The target is a PAS domain-containing protein from Rhodococcus, possibly just one domain of it: MESIPHAISVHDRERNVVFSNPACAALIGYGADEFANLDHEQLFHPDDAALWGTMLARVLSQESPSATAHLRIRHREGHWIWVLVAASTFTAGTERLVALVLQDESDMIWGNPTAARQPIR

The starting design is a 71-residue minibinder: SEDEELAKELEKQGEELYEEYKKIMGGEEVEEVFKEFLKLLSKAKGKEIVRVFEIYKAILKLLIVVYELQN

The site lies mostly on the target's β-strands, against which the binder rests its third helix. Along that helix, Ile55, Ala58, Ile59, Leu62, Leu63 and Val66 meet a largely nonpolar surface that includes the target's Ile8, Val10, Phe19, Phe90, Leu97, Ala99 and Val101. Toward either end, binder Arg51 forms a salt bridge with target Glu95, and binder Gln70 hydrogen-bonds to target Gln103. The second helix adds contacts around the target's His6 and Phe19. All structures and outcomes here are computed, not measured.

Each trial edits the working design, the best binder so far. Trial 1 applies Leu62→Asn, Leu69→Ala and Gln70→Asn to the start and gives a large predicted loss in binding. Originally, Leu62 sits against the target's Ala86, Ala87, Ala99, Leu100 and Val101, and Leu69 against its Thr68. The model cannot place the variant reliably, so the new contacts are unknown. Lost nonpolar packing is a plausible cause, but no single edit can be blamed.

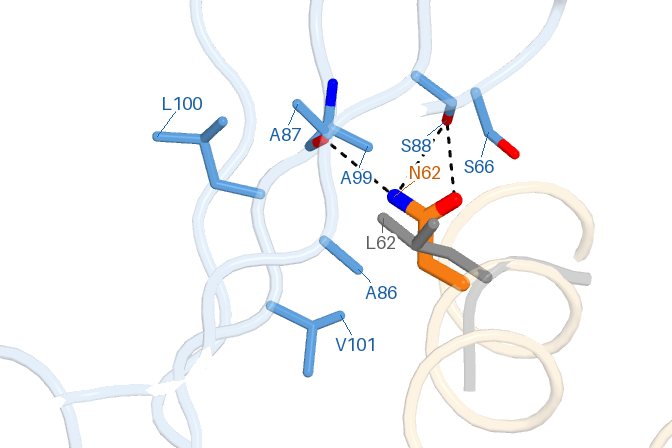
Binder Leu62→Asn near target Ala86, Ala99 and Val101, with the old side chain gray, the new one orange and target residues blue. Each close-up shows one of several predicted models, with close polar atoms joined by dashes; the discussion ignores those that don't recur across predictions.

Trial 2 pairs Glu28→Asp with Leu62→Asn and is predicted to impair binding severely. Again, no dependable bound structure emerges. Glu28, on the second helix, only grazes target Met1, so suspicion falls on the polar amide replacing leucine in the middle of the interface.

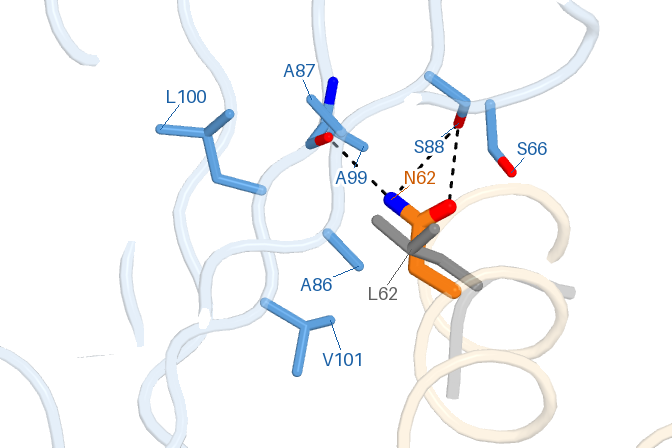
Binder Leu62→Asn beside target Ala86, Ser88 and Val101.

In trial 3, Glu28→Ile and Leu62→Met make the design less likely to bind, by the model. Ile28 hardly reaches target Ser3. Met62 keeps the contacts with target Ala99, Leu100 and Val101 but gives up Ala86 and Ala87. Methionine is nonpolar too, which suggests that leucine's branched shape matters for spanning both strands.

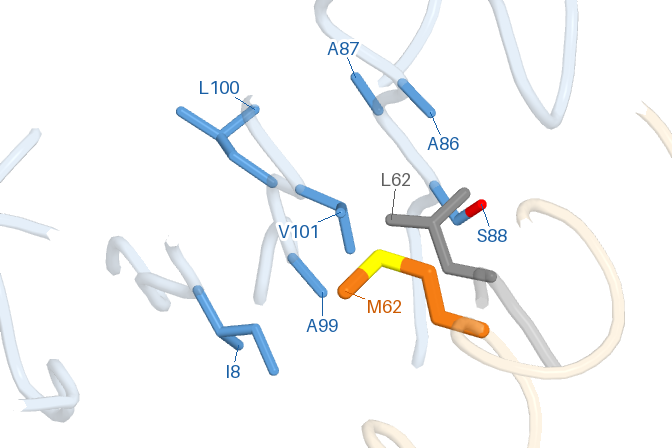
Binder Leu62→Met among target Ala86, Ala87, Ala99 and Val101.

Trial 4 combines Glu5→Lys with Leu62→Asn, for a large predicted loss. Binder position 5, on the first helix, has no lasting target contact before or after, so the result points mainly to position 62. Asn62 hydrogen-bonds to target Ser88 and the backbone of Ala99, but no longer packs against Ala99 or Leu100. Burying an amide strips away its water, and the new bonds probably fail to repay that cost.

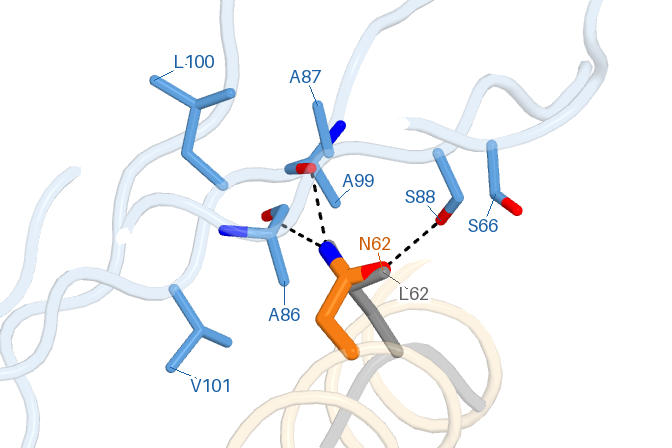
Binder Leu62→Asn with target Ser88, Ala99 and Leu100.

Trial 5 introduces Glu29→Tyr, Ile59→Arg and Leu69→Ala, which together are predicted to impair binding greatly. In the working design, Glu29 hydrogen-bonds to target His6, and Ile59 nestles among the target's Ile8, Val10 and Phe19. A charged arginine seems ill suited to that oily patch, though without a trustworthy structure the effects cannot be separated.

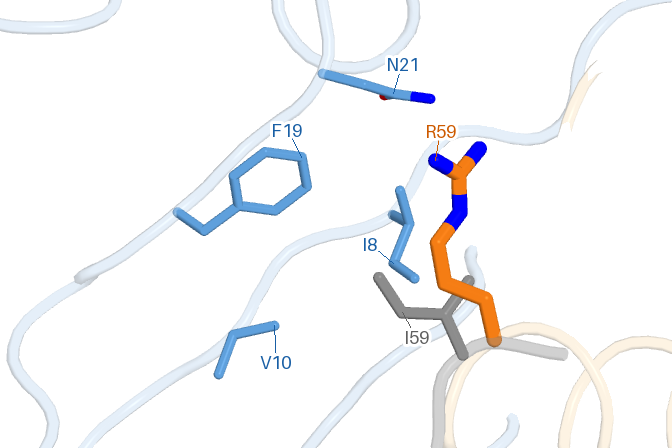
Binder Ile59→Arg near target Ile8, Val10 and Phe19.

Trial 6, Ala58→Leu alone, leaves predicted binding about the same. Where alanine touches target Phe90, leucine also reaches Ser88, Thr89 and Ala99. Elsewhere, some contacts form while those with target Asn21, Pro22 and Ala92 disappear. There appears to be room for a larger side chain but no net benefit, and the edit is not kept.

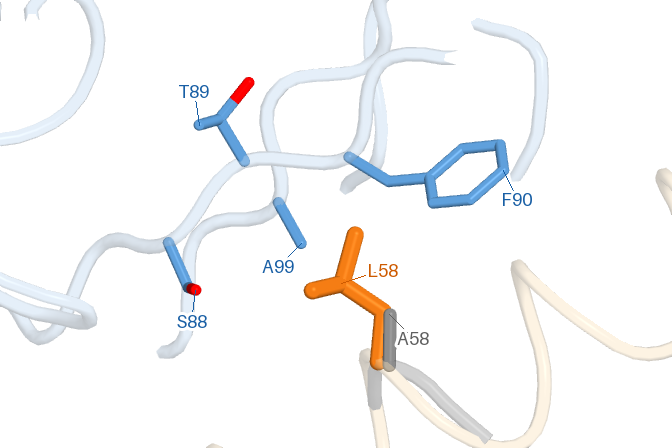
Binder Ala58→Leu beside target Ser88, Thr89, Phe90 and Ala99.

In trial 7, Val65→Gln and Val66→Asn bring a predicted loss. Binder position 65 only skims the target in either form. Asn66 trades valine's contact with target Val101 for one with Ala86 and a hydrogen bond to Gln103, while binder Leu69 leaves target Thr68. The polar bond may be worth less than the packing it displaces.

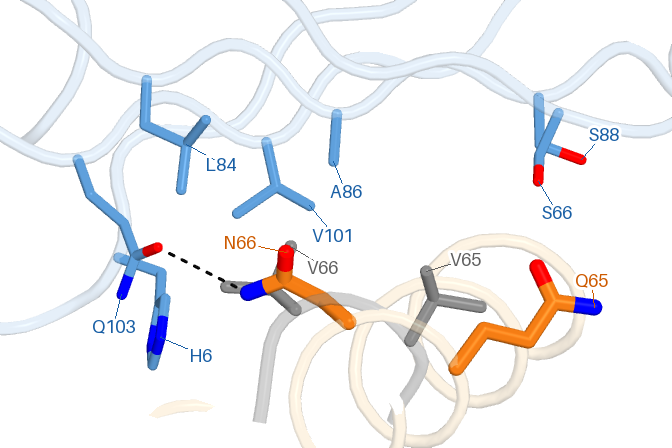
Binder Val65→Gln and Val66→Asn near target Ser66, Ala86, Val101 and Gln103.

With Glu36→Phe, Ile59→Leu and Leu62→Met, the variant in trial 8 is far less likely to bind, by the model. Glu36 normally lies against target Phe19, Asn21 and Pro22, and the other two residues sit centrally. The new placement is too uncertain to explain the result, but nonpolar replacements are evidently not always safe.

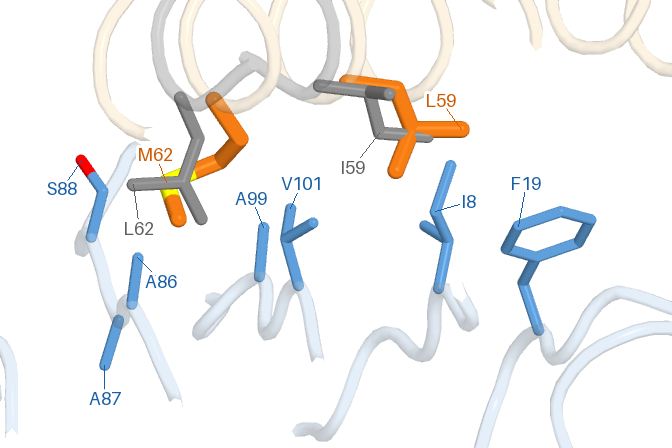
Binder Ile59→Leu and Leu62→Met with target Ile8, Phe19, Ala99 and Val101.

Trial 9 makes Leu62→Asn, Val66→Ile and Gln70→Asn, with essentially no predicted change. Asn62 hydrogen-bonds to target Ser88 and the backbones of Ala86 and Ala99. Ile66 extends beyond target Val101 to Leu84, Ala86 and Gln103, and Asn70 retains the bond to Gln103. Wider packing or a better-satisfied amide may offset the loss of leucine, so the cost of Asn62 seems to depend on its neighbors. The start remains the working design.

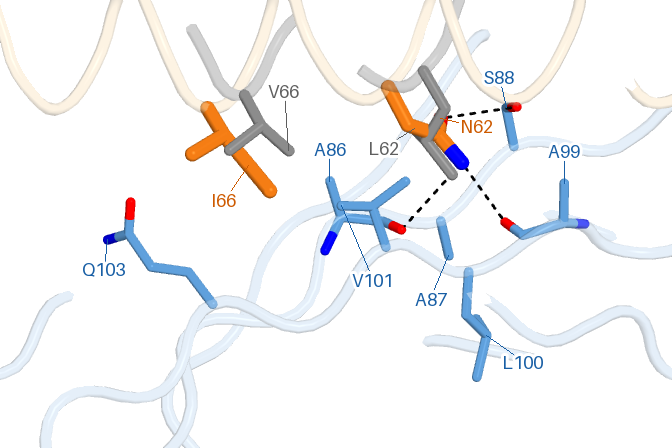
Binder Leu62→Asn and Val66→Ile among target Ala86, Ser88, Val101 and Gln103.

Trial 10 tests Val33→Trp, Arg51→Ile and Leu62→Val, and the predicted loss is large. The edits add bulk where Val33 brushes target Ile8, remove the charge that pairs with target Glu95, and shorten the central leucine. Any could contribute, and the model offers no reliable arrangement to decide among them.

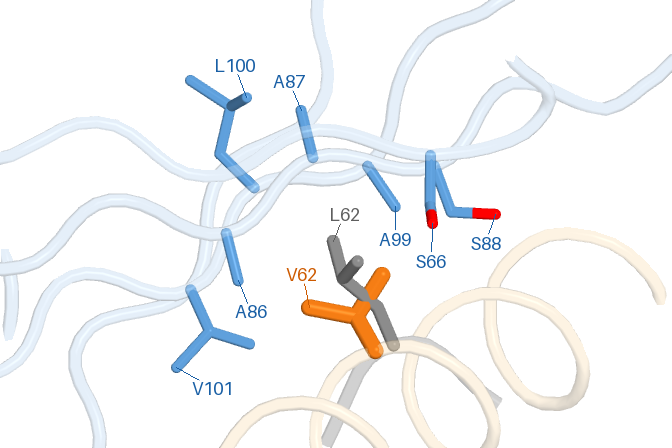
Binder Leu62→Val near target Ala86, Ala99 and Val101.

Leu62→Glu and Gln70→Tyr, in trial 11, are predicted to impair binding sharply. Glu62 hydrogen-bonds to target Ser88 but retains none of leucine's packing, and Tyr70 loses the hydrogen bond to target Gln103. A charge on this nonpolar surface is probably costly, although the tyrosine may share the blame.

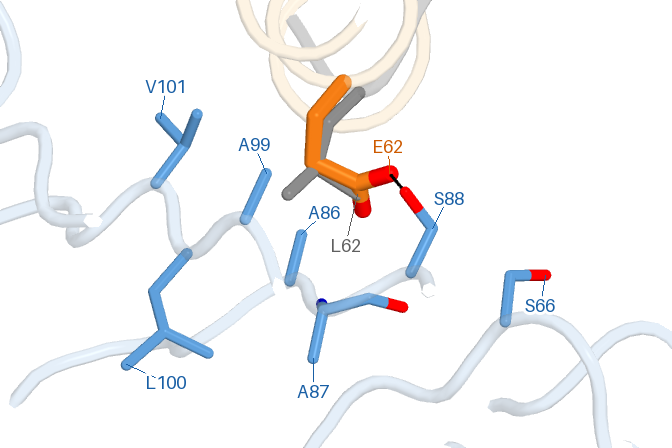
Binder Leu62→Glu beside target Ser88, Ala99 and Val101.

Trial 12 combines Glu32→Ser, Arg51→Trp and Leu69→Phe and is predicted to improve binding. Binder position 32 makes no persistent target contact either way. Trp51 exchanges the salt bridge for packing against target Val18, Ala92 and Leu97. Where Leu69 touched target Thr68, Phe69 meets His70, Leu84 and Arg121, all suitable partners for an aromatic ring. The credit cannot be divided from this trial alone, and all three edits enter the working design.

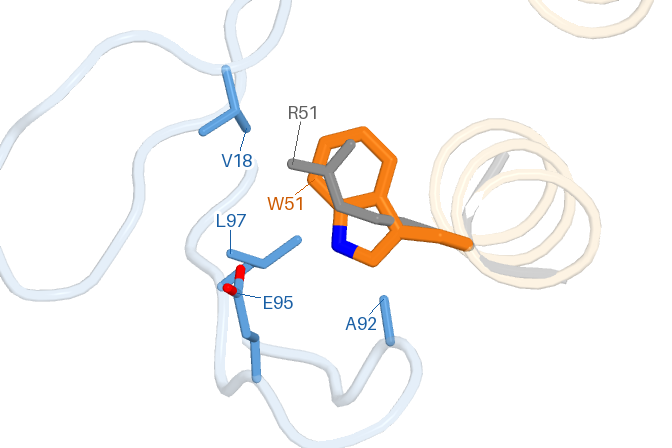
Binder Arg51→Trp with target Val18, Ala92, Glu95 and Leu97.

In trial 13, Glu28→Lys and the reversal Trp51→Arg yield a predicted gain. Lys28 drops the hydrogen bond that Glu28 makes to target Ser3 in the working design, and finds no steady partner. Arg51 restores the salt bridge to target Glu95 while touching Ala92. Tryptophan therefore seems dispensable, making Phe69 the likelier source of the previous gain. Both edits are carried forward.

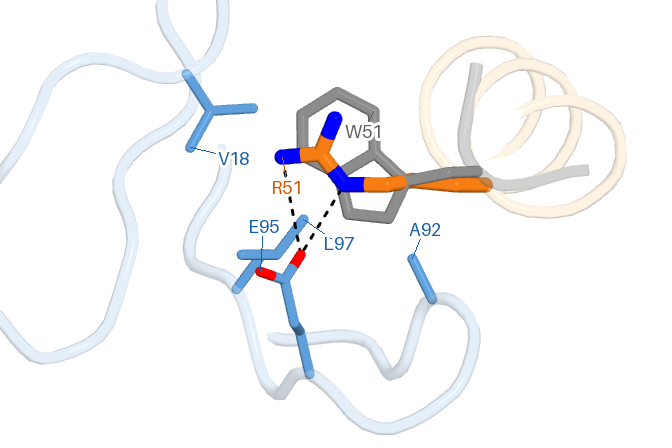
Binder Trp51→Arg with target Val18, Ala92, Glu95 and Leu97.

Trial 14 applies Leu62→Ile, Val66→His and Gln70→Tyr, making binding much less likely, by the model. Ile62 is left with only glancing contacts. His66 still meets target His6 and Val101, but Tyr70 swaps hydrogen bonds to target His6 and Gln103 for contact with Leu84. The binder shifts, and its Glu29 loses hold of target His6. Isoleucine's different branching and the two bulky rings may together unseat the helix.

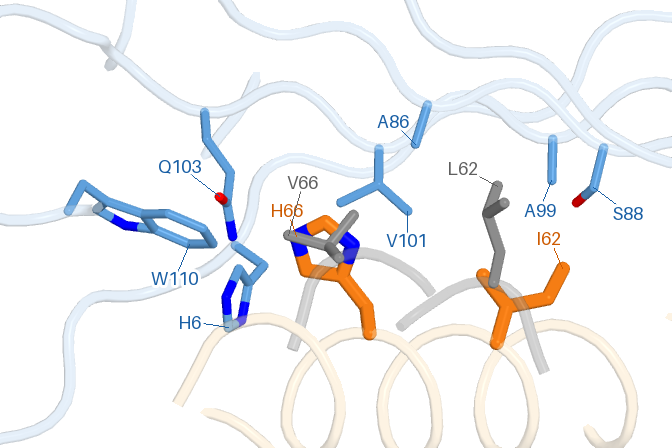
Binder Leu62→Ile and Val66→His near target His6, Ser88, Ala99 and Val101.

Trial 15 joins Ile55→Met to Leu62→Asn, for a predicted loss. Met55 keeps target Phe90 but moves from Leu97 to Val10 and Phe19. Asn62 hydrogen-bonds to target Ala86, Ser88 and Ala99, yet packs less widely than leucine, and binder Glu29 loses its bonds to target His6. The added polar contacts apparently do not cover what is given up, and neither edit is kept.

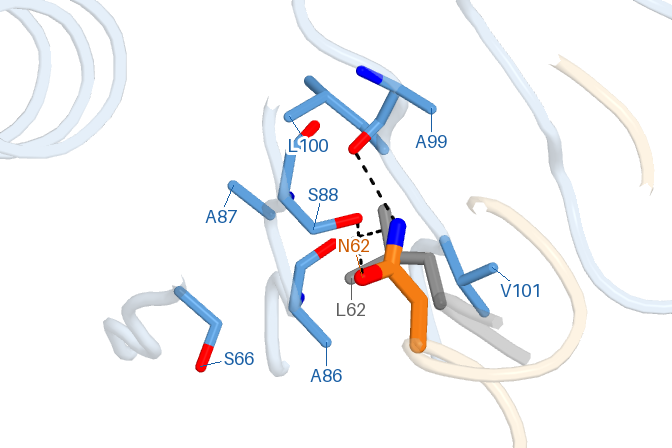
Binder Leu62→Asn among target Ala86, Ser88 and Ala99.

Trial 16, Gln70→Asn alone, is predicted to improve binding. Glutamine hydrogen-bonds to target His6 and Gln103 and also packs against the latter, whereas asparagine keeps just the Gln103 bond. The contacts do not explain the gain, though a shorter side chain may lose less flexibility on binding. The edit is kept.

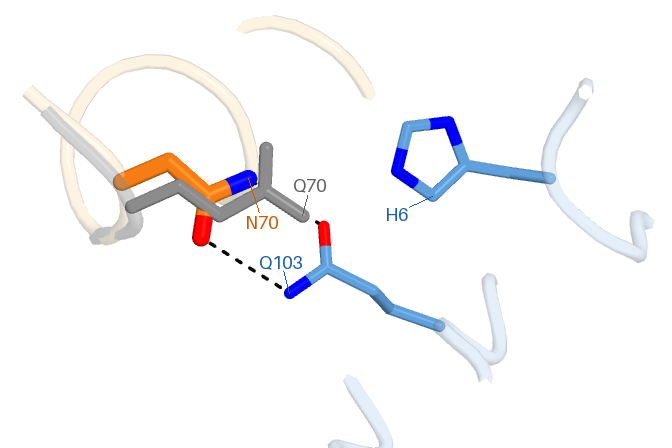
Binder Gln70→Asn beside target His6 and Gln103.

The best design overall carries Glu28→Lys, Glu32→Ser, Leu69→Phe and Gln70→Asn. Its interface is modelled with confidence, and it shows a large predicted gain over the start: SEDEELAKELEKQGEELYEEYKKIMGGKEVESVFKEFLKLLSKAKGKEIVRVFEIYKAILKLLIVVYEFNN

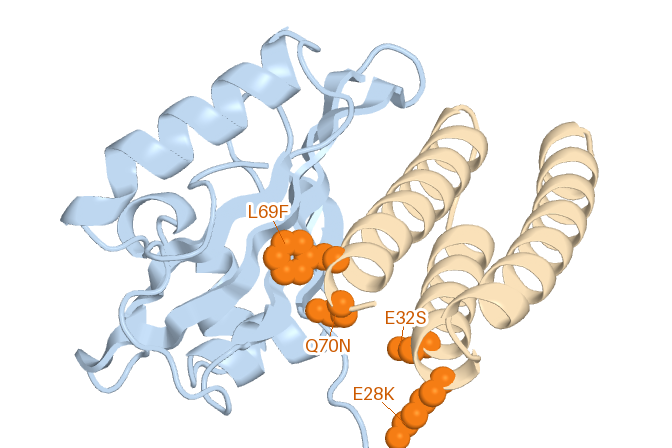
The final complex, with the target pale blue, the binder pale orange and side chains that differ from the start as orange spheres.

Against this target, the predictions favor a helix with a closely fitted nonpolar face. At its center is binder Leu62, spanning the target strands that carry Ala86 and Val101. Binder Ile55, Ile59, Leu63 and Val66 surround it, and position 58 accepts alanine or leucine. Near the helix's end, the model prefers asparagine to glutamine at binder position 70, facing target Gln103. It probably also favors phenylalanine at 69, against target His70, Leu84 and Arg121, although that edit is never tested alone. The best design retains polar anchors as well, from binder Arg51 to target Glu95 and from binder Glu29 to target His6.

The predictions argue most strongly against replacing Leu62: no variant that does so comes out ahead, and only asparagine accompanied by Ile66 and Asn70 breaks even. On the less direct evidence of combined edits, they also discourage a charge at binder position 59, polar side chains at 66 and tyrosine at 70. In the middle of this site, extra hydrogen bonds seldom appear to make up for lost nonpolar packing.